# Mutating a helical minibinder against a DUF1876 protein

The starting design is a helical minibinder of 93 residues that lays its third and fourth helices against the strands of its target, a DUF1876 domain-containing protein from Burkholderiales. Every structure and every effect on binding described here is computed, not measured.

Target sequence: MATAAEKELWMNLQEREVGDFRIYAGALDAARGGYTAAVEVHRVRGADQPPEVVFSSDRVSGGHRFEAPAAALRHALDIGHQAIRLREAVAS

Starting design: EEEEEEEAAAAEEEAESPEMRPFREHLEKFSERTQRSLGQMVRYVRRAKRKAESPEDREHRALFTLKQFKLLNKDNPKLVKLGEKVVEYLLNN

Computed backbone of the complex, before any changes:
Amino acid sequence: MATAAEKELWMNLQEREVGDFRIYAGALDAARGGYTAAVEVHRVRGADQPPEVVFSSDRVSGGHRFEAPAAALRHALDIGHQAIRLREAVAS
Amino acid sequence: EEEEEEEAAAAEEEAESPEMRPFREHLEKFSERTQRSLGQMVRYVRRAKRKAESPEDREHRALFTLKQFKLLNKDNPKLVKLGEKVVEYLLNN
């Protein structure tokens, strides 16, 4: 009954500032091995608007399991940048 | 890796406040693995407190960390609940 208690799970979290936005990225150990990716994008600056969540996903690519934390983080950051580009395209 | 090195150096710069001592002593009752799991989250929350430009910004940064911690440890509800209390304590002190 000690198997689950013996496994140590890690997370790797990063932040990336992009203009008025901040991308929060996470790579989390998956119980079955590998790493899953999570991302949130917030607009944290802007002349006349309160901060807002622009995009959020706890299961990037449907919960795809990446082989390394760096791969999961890179994918989460790519999705974050894509969300920002889409947001800026709509606002123009 | 680089962030972990930065967090270790930053942790050495912060002195333990008197109000953190009872909290740390409570945490010492848990296994070393539990303490390390909570410690990784605490390092990110401390980074959020240092980087934040306002109390609202501090909360937003820290809540992302807590959300990921809860997801990571979803099969351990005692650890999840403890993480919630730790973040609440750190944001209020």

Helix 3 follows the target's N-terminal segment, where the binder's Gln40 and Tyr44 hydrogen-bond to the strand backbone. On helix 4, Phe64 rests on target Tyr24, Ala25 and Glu40, while Leu72 sits among target Leu9, Trp10, Met11, Leu28 and Asp29. Salt bridges surround this packing, including those from the binder's Lys51 and Arg61 to target Glu15, from Asp57 to target Arg22, and from Lys67 to target Glu40 and Asp58.

Each mutant is made from, and compared with, the best design so far, called the parent sequence.

## His60 to glutamate

Glutamate in place of His60 is predicted to improve binding. The histidine, on helix 4, only grazes target Tyr24. Glutamate forms a salt bridge with target Arg22, and it both packs against and hydrogen-bonds to target Tyr24 and His42. A carboxylate probably suits this cluster of positive charge and hydrogen-bond donors. The mutant becomes the parent sequence.

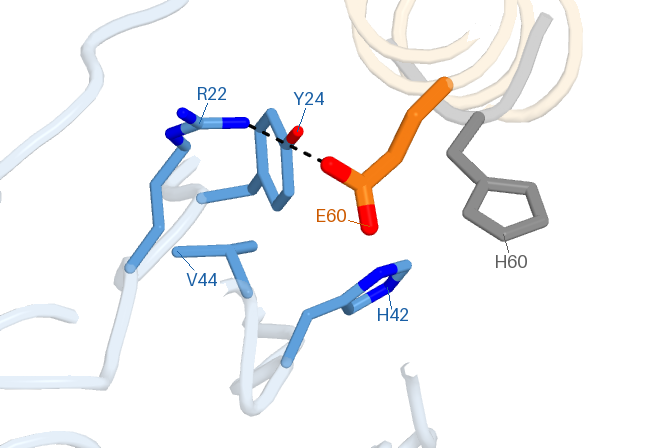
Glutamate (orange) in place of His60 (gray), with target Arg22, Tyr24, His42 and Val44 in blue. Throughout, dashed lines are the polar contacts of just the one model drawn; the discussion ignores those that don't recur across predictions.

## Arg33 to valine, Arg47 to serine, Glu60 to glutamine, Leu72 to tyrosine

With valine in place of Arg33, serine in place of Arg47, glutamine in place of Glu60 and tyrosine in place of Leu72, the mutant scores far below the parent sequence. The shortened helix 3 side chains give up a salt bridge to target Glu6 and a hydrogen bond to the backbone of target Leu13. Gln60 loses the pairing with target Arg22, and Tyr72 keeps only target Trp10 from the leucine's hydrophobic cluster. The binder also shifts, and no single mutation can be blamed.

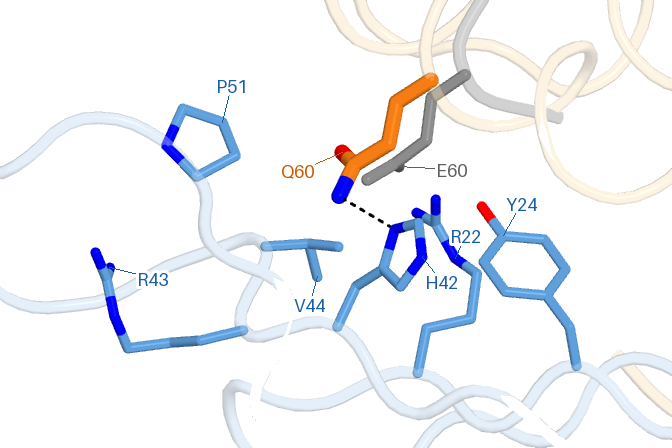
Glutamine in place of Glu60, near target Arg22, Tyr24, His42 and Pro51.

## Asp57 to tryptophan

Tryptophan in place of Asp57 is predicted to impair binding severely. The indole, on helix 4, lies against target Arg22 but cannot replace the aspartate's salt bridge. The binder moves, and its Arg61 parts from target Glu17. Both lost charge and added bulk may contribute.

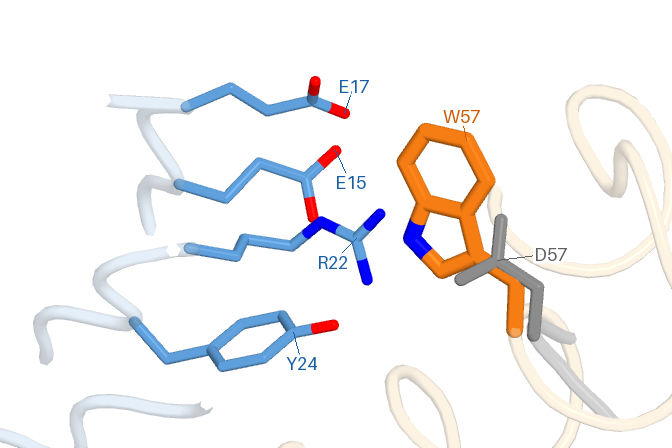
Tryptophan in place of Asp57, with target Glu15, Glu17, Arg22 and Tyr24.

## Glu1 to serine, Glu7 to methionine, His26 to glutamate, Gln40 to asparagine

Serine in place of Glu1, methionine in place of Glu7, glutamate in place of His26 and asparagine in place of Gln40 together score above the parent sequence. Unlike the glutamate it replaces, Met7 settles against target Trp10, and the binder's Ala11 joins it from the next turn of helix 1. Asn40 no longer packs against target Met11, but keeps the hydrogen bond to its backbone and the contact with target Trp10. Positions 1 and 26 make no lasting contact before or after.

Covering the tryptophan is a plausible source of the gain, though no mutation is tested alone. All four are carried into the new parent sequence.

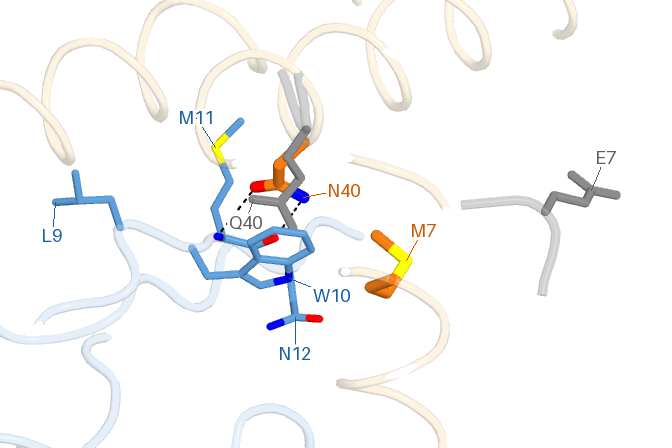
Asparagine in place of Gln40 and methionine in place of Glu7, beside target Leu9 through Asn12.

## Glu53 to arginine

Arginine in place of Glu53 leaves predicted binding about the same and is not kept. The glutamate sits in a loop with no stable partner on the target. Arginine comes near target Arg45, but the like charges apparently cost little at this peripheral site.

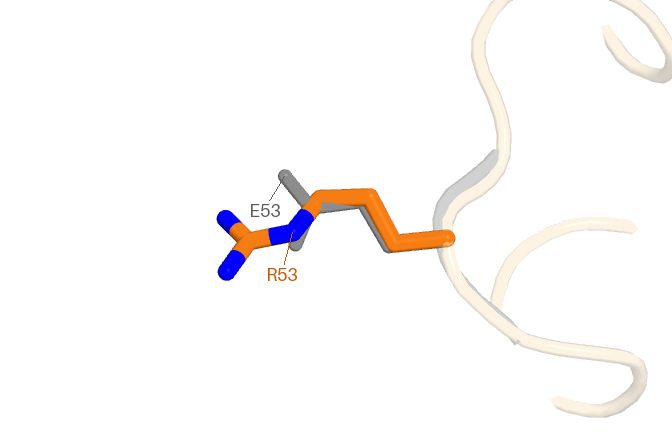
Arginine in place of Glu53, with no target residue close enough to draw.

## Asn73 to histidine

The mutant with histidine in place of Asn73 scores about level with the parent sequence, which stands. Histidine, on helix 4, leans on target Leu9, which asparagine only brushes. The binder's Ser31 and Thr34 gain hydrogen bonds to target Glu6, while its Arg33 and Ser37 stop packing against target Leu9. This looks like an even trade.

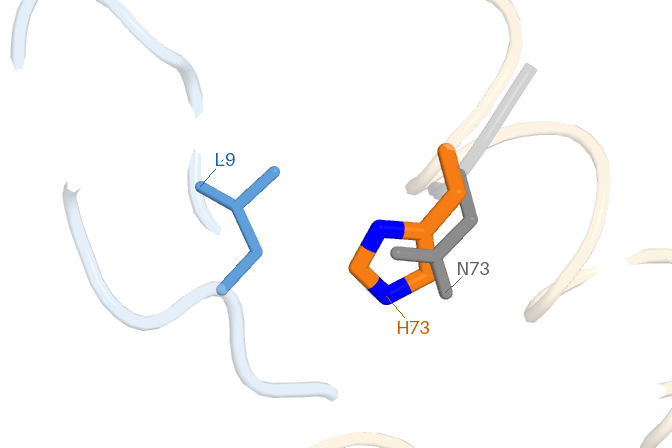
Histidine in place of Asn73, next to target Leu9.

## Phe64 to arginine

Arginine in place of Phe64 scores far below the parent sequence. The phenyl ring lies in the middle of the helix 4 interface, over target Tyr24, Ala25 and Glu40. The mutant cannot be placed reliably on the target, so its contacts are unknown. A flexible, charged side chain is probably a poor substitute for the ring, even with an acid nearby.

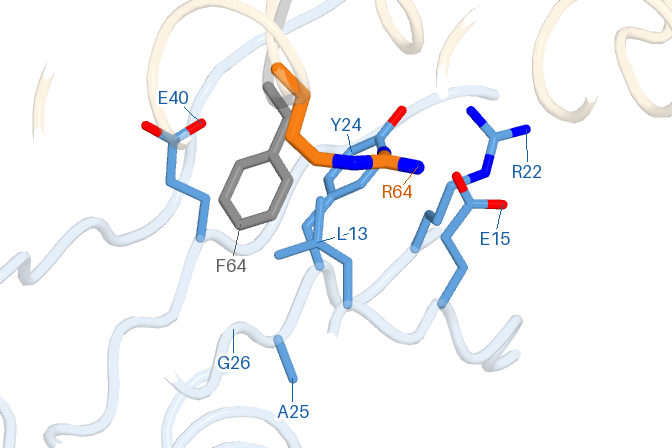
Arginine in place of Phe64, laid onto the parent's pose, with target residues including Tyr24, Ala25 and Glu40.

## Tyr44 to asparagine

Asparagine in place of Tyr44 is predicted to impair binding. From helix 3, the tyrosine spans target Met11, Asn12 and Leu13 and hydrogen-bonds to the backbone of the last. Asparagine retains only the packing against that leucine, and seems too short for the rest. The binder's Ala11, Gln68 and Leu72 also lose contacts.

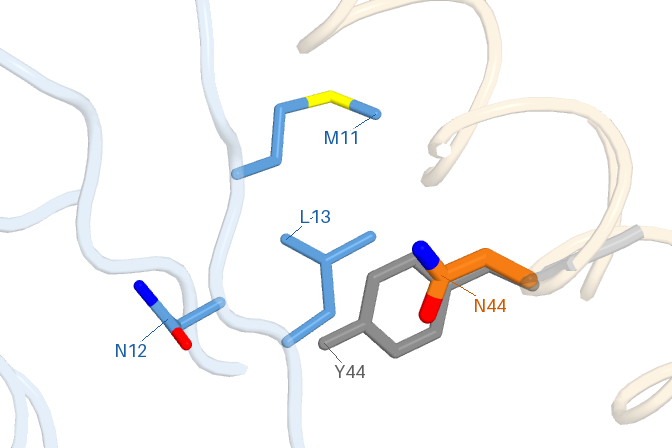
Asparagine in place of Tyr44, alongside target Met11, Asn12 and Leu13.

## Arg61 to valine

With valine in place of Arg61, the design scores below the parent sequence. Valine still touches target Tyr24 from helix 4, but the salt bridges to target Glu15 and Glu17 disappear, as does the one made by the binder's Lys51. Pairing with these acids appears to outweigh the arginine's unfavorable closeness to target Arg22.

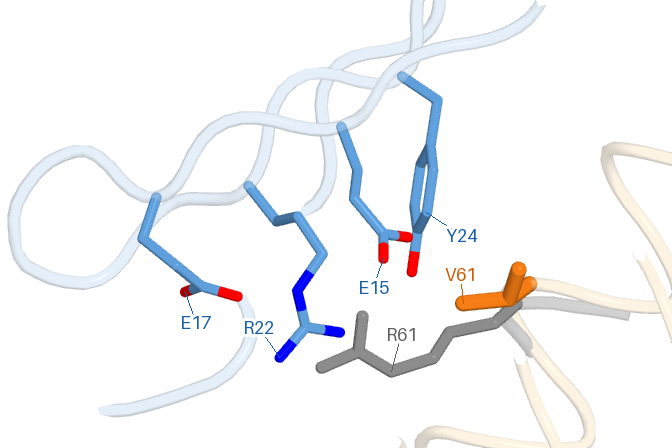
Valine in place of Arg61, with target Glu15, Glu17, Arg22 and Tyr24.

## Ser37 to aspartate, Arg47 to glutamine, Glu60 to arginine, Phe64 to leucine

Combining aspartate in place of Ser37, glutamine in place of Arg47, arginine in place of Glu60 and leucine in place of Phe64 is predicted to impair binding greatly. In the parent sequence, Ser37 and Arg47 hydrogen-bond to the target backbone at Leu9 and Leu13. The mutant alters both, reverses the charge facing target Arg22 and removes the central ring. Any of these could matter, but there is no trustworthy complex to inspect.

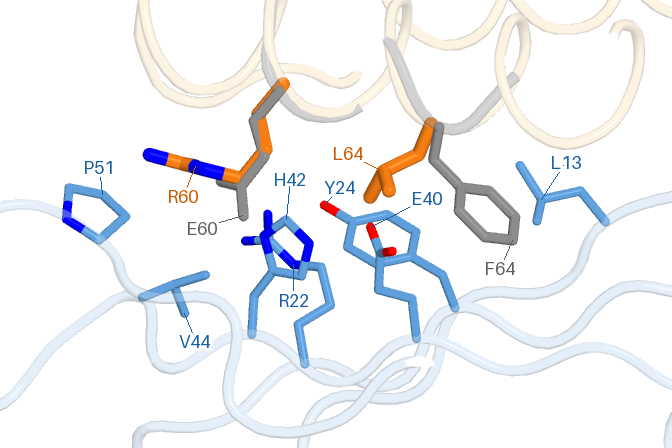
Arginine in place of Glu60 and leucine in place of Phe64, with target residues including Arg22, Tyr24, Glu40 and His42.

## Tyr44 to asparagine, Glu60 to histidine, Thr65 to isoleucine, Lys85 to arginine

This mutant has asparagine in place of Tyr44, histidine in place of Glu60, isoleucine in place of Thr65 and arginine in place of Lys85, and it scores far below the parent sequence. Asn44 again reaches only target Leu13, while His60 touches target His42 and Pro51 without the glutamate's polar bonds. Ile65 preserves the contact with target Leu13, and position 85, on helix 5, stays out of the interface. The losses at 44 and 60 may compound each other.

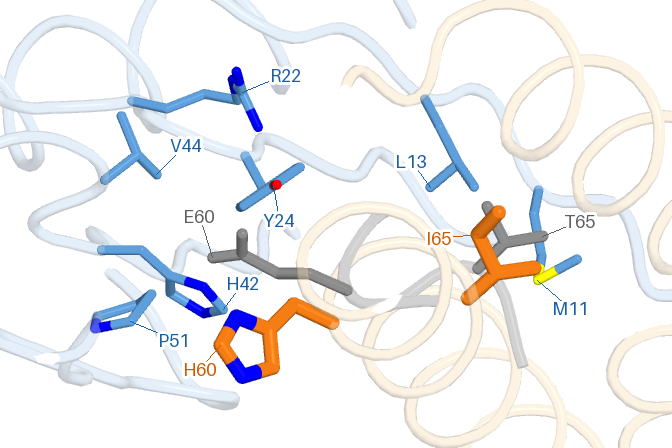
Histidine in place of Glu60 and isoleucine in place of Thr65, with target residues including Leu13, Arg22, His42 and Pro51.

## Phe64 to tryptophan

Tryptophan in place of Phe64 makes little difference to predicted binding, so phenylalanine stays. The indole keeps the old contacts and extends to target Ala38 and Val39, while the binder's Gln68 leaves target Leu28. The site seems to accept a larger aromatic ring without rewarding it.

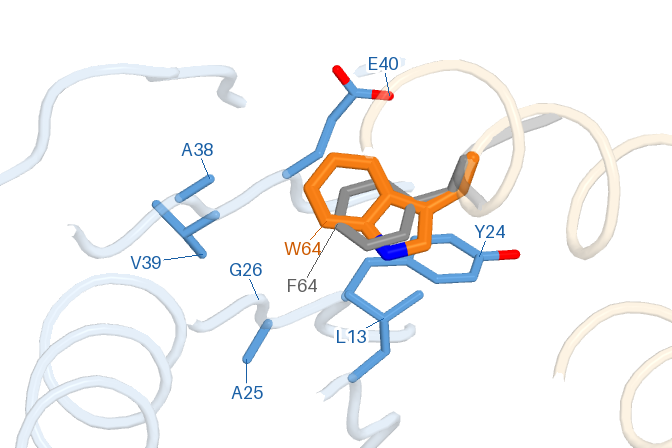
Tryptophan in place of Phe64, with target residues including Tyr24, Ala25, Ala38, Val39 and Glu40.

## Ala11 to glutamate, Arg36 to lysine, Glu60 to histidine, Gln68 to methionine

Glutamate in place of Ala11, lysine in place of Arg36, histidine in place of Glu60 and methionine in place of Gln68 together score on a par with the parent sequence, and none is kept. Position 11 still contacts target Trp10, and position 36 still only skims it. His60 exchanges the glutamate's network for a contact with target Pro51, while Met68 adds target Ala38 to the packing against target Leu13 and Leu28. That hydrophobic gain might offset the loss at 60.

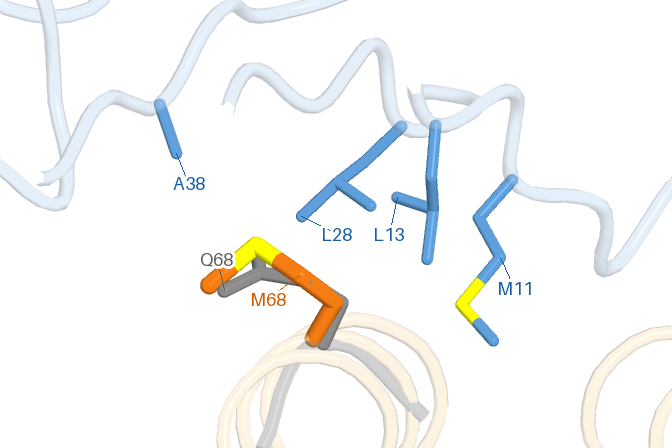
Methionine in place of Gln68, among target Met11, Leu13, Leu28 and Ala38.

## Ala8 to glutamate, Asn40 to glutamine, Glu60 to histidine, Glu88 to lysine

Introducing glutamate in place of Ala8, glutamine in place of Asn40, histidine in place of Glu60 and lysine in place of Glu88 is predicted to impair binding. Positions 8 and 88 have little or no target contact either way. Gln40 keeps the backbone hydrogen bond to target Met11 and regains packing there. His60, again touching only target Pro51, is the likeliest cause, although helix 3 also loses packing against target Leu9 and Asn12.

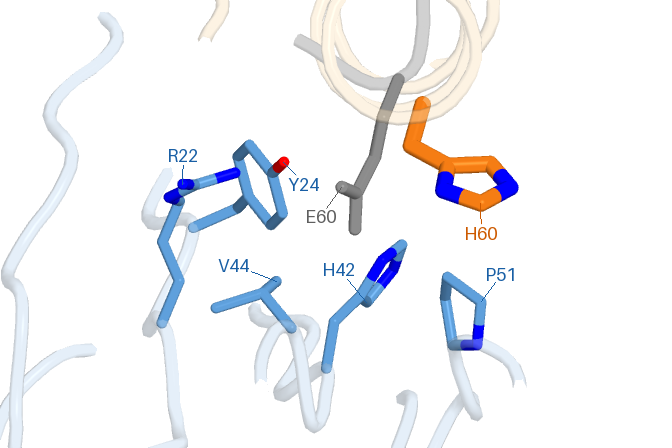
Histidine in place of Glu60, near target Arg22, Tyr24, His42 and Pro51.

## Ala8 to isoleucine, Arg33 to isoleucine, Lys67 to histidine, Leu72 to tryptophan

With isoleucine in place of both Ala8 and Arg33, histidine in place of Lys67 and tryptophan in place of Leu72, the mutant scores far below the parent sequence. Its position on the target is uncertain, so the explanation rests on the old contacts. Histidine is unlikely to sustain the lysine's salt bridges to target Glu40 and Asp58, and tryptophan may crowd the leucine's site. Nor can the Ile33 side chain hydrogen-bond to the backbone of target Lys7, as arginine does.

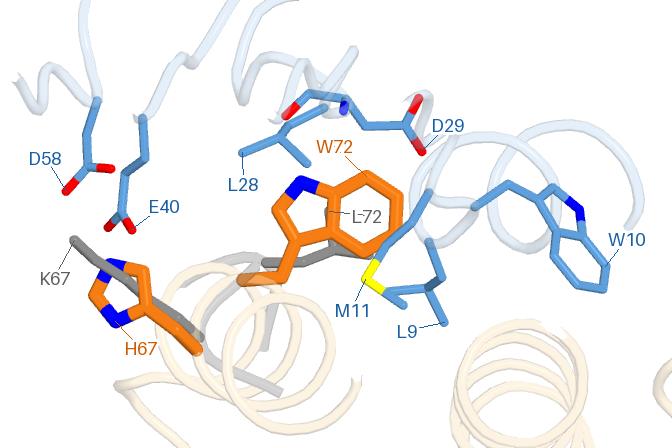
Tryptophan in place of Leu72 and histidine in place of Lys67, with target residues including Trp10, Leu28, Glu40 and Asp58.

## Tyr44 to glutamine, Arg61 to glutamine, Thr65 to lysine, Gln68 to methionine

Glutamine in place of both Tyr44 and Arg61, lysine in place of Thr65 and methionine in place of Gln68 are together predicted to impair binding sharply. No dependable bound arrangement emerges. The tyrosine and arginine are each costly to replace in the single mutants, and Lys65 puts a charge where threonine meets the nonpolar target Leu13. The methionine's share cannot be separated out.

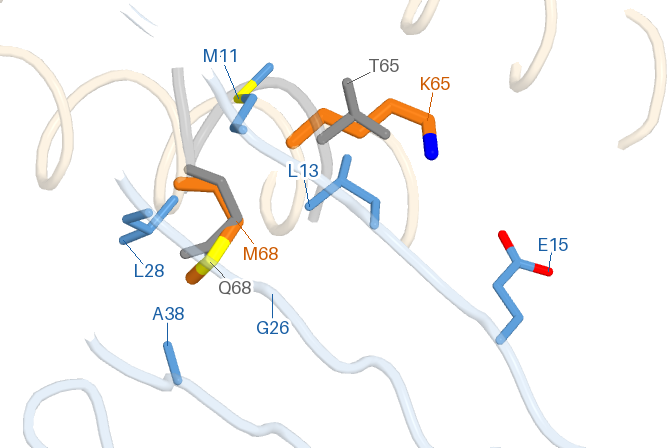
Methionine in place of Gln68 and lysine in place of Thr65, with target residues including Met11, Leu13 and Leu28.

## Met7 to arginine

Arginine in place of Met7 is roughly neutral for predicted binding, and methionine is retained. Arginine also lies against target Trp10, while the supporting contact passes from the binder's Ala11 to its Ala10. Its long chain and flat guanidinium group may suit the indole as well as methionine does.

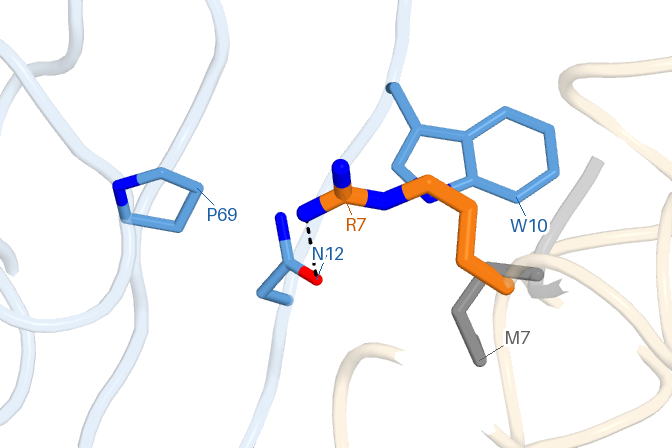
Arginine in place of Met7, with target Trp10, Asn12 and Pro69.

## Arg33 to valine, Asn40 to isoleucine, Lys51 to tyrosine, Glu60 to tyrosine

A mutant carrying valine in place of Arg33, isoleucine in place of Asn40 and tyrosine in place of both Lys51 and Glu60 scores far below the parent sequence. Val33 and Ile40 still touch the target but lose the hydrogen bonds to its backbone at Lys7 and Met11. The salt bridges to target Glu15 and Arg22 also go: Tyr51 finds no lasting partner, and Tyr60 merely rests on target Tyr24, His42 and Pro51. Packing apparently does not make up for these polar bonds taken together.

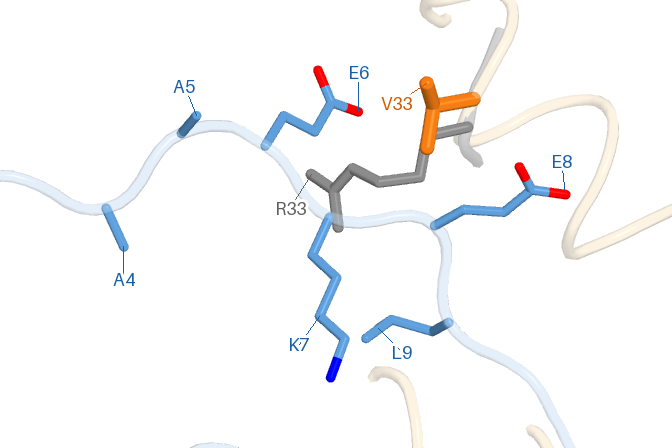
Valine in place of Arg33, beside target Ala4 through Leu9.

## The resulting design and what the target wants

The best design overall has serine in place of Glu1, methionine in place of Glu7, glutamate in place of both His26 and His60, and asparagine in place of Gln40. It scores far above the starting design, and its interface is predicted with confidence.

Final sequence: SEEEEEMAAAAEEEAESPEMRPFREELEKFSERTQRSLGNMVRYVRRAKRKAESPEDREERALFTLKQFKLLNKDNPKLVKLGEKVVEYLLNN

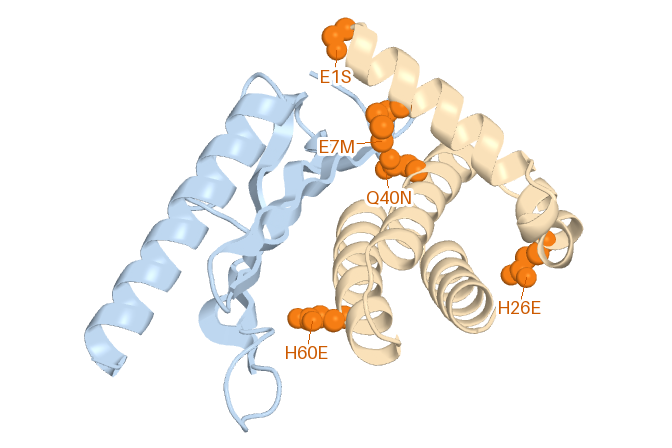
The whole final complex, with the target pale blue, the binder pale orange and the side chains that differ from the start as orange spheres.

The predictions favor a packed center with aromatic residues at binder positions 44 and 64: tyrosine along target Met11 to Leu13, and phenylalanine or tryptophan over target Tyr24. Around it they favor matched charges, with Asp57 and Glu60 facing target Arg22, and Arg61 facing target Glu15 and Glu17. Glu60 is the only gain traced to a single mutation, though one combination tolerates its loss.

On weaker evidence from combined mutations, they favor keeping the binder's Leu72 in its hydrophobic cluster, its Lys51 and Lys67 beside target acids, and its Arg33, Ser37, Asn40 and Arg47 hydrogen-bonded to the target backbone. Methionine or arginine at binder position 7 can cover target Trp10.

The changes to avoid, by these predictions, are replacing the central aromatics with small polar or charged residues, adding bulk at the expense of a salt bridge, and trading several polar bonds for nonpolar contact.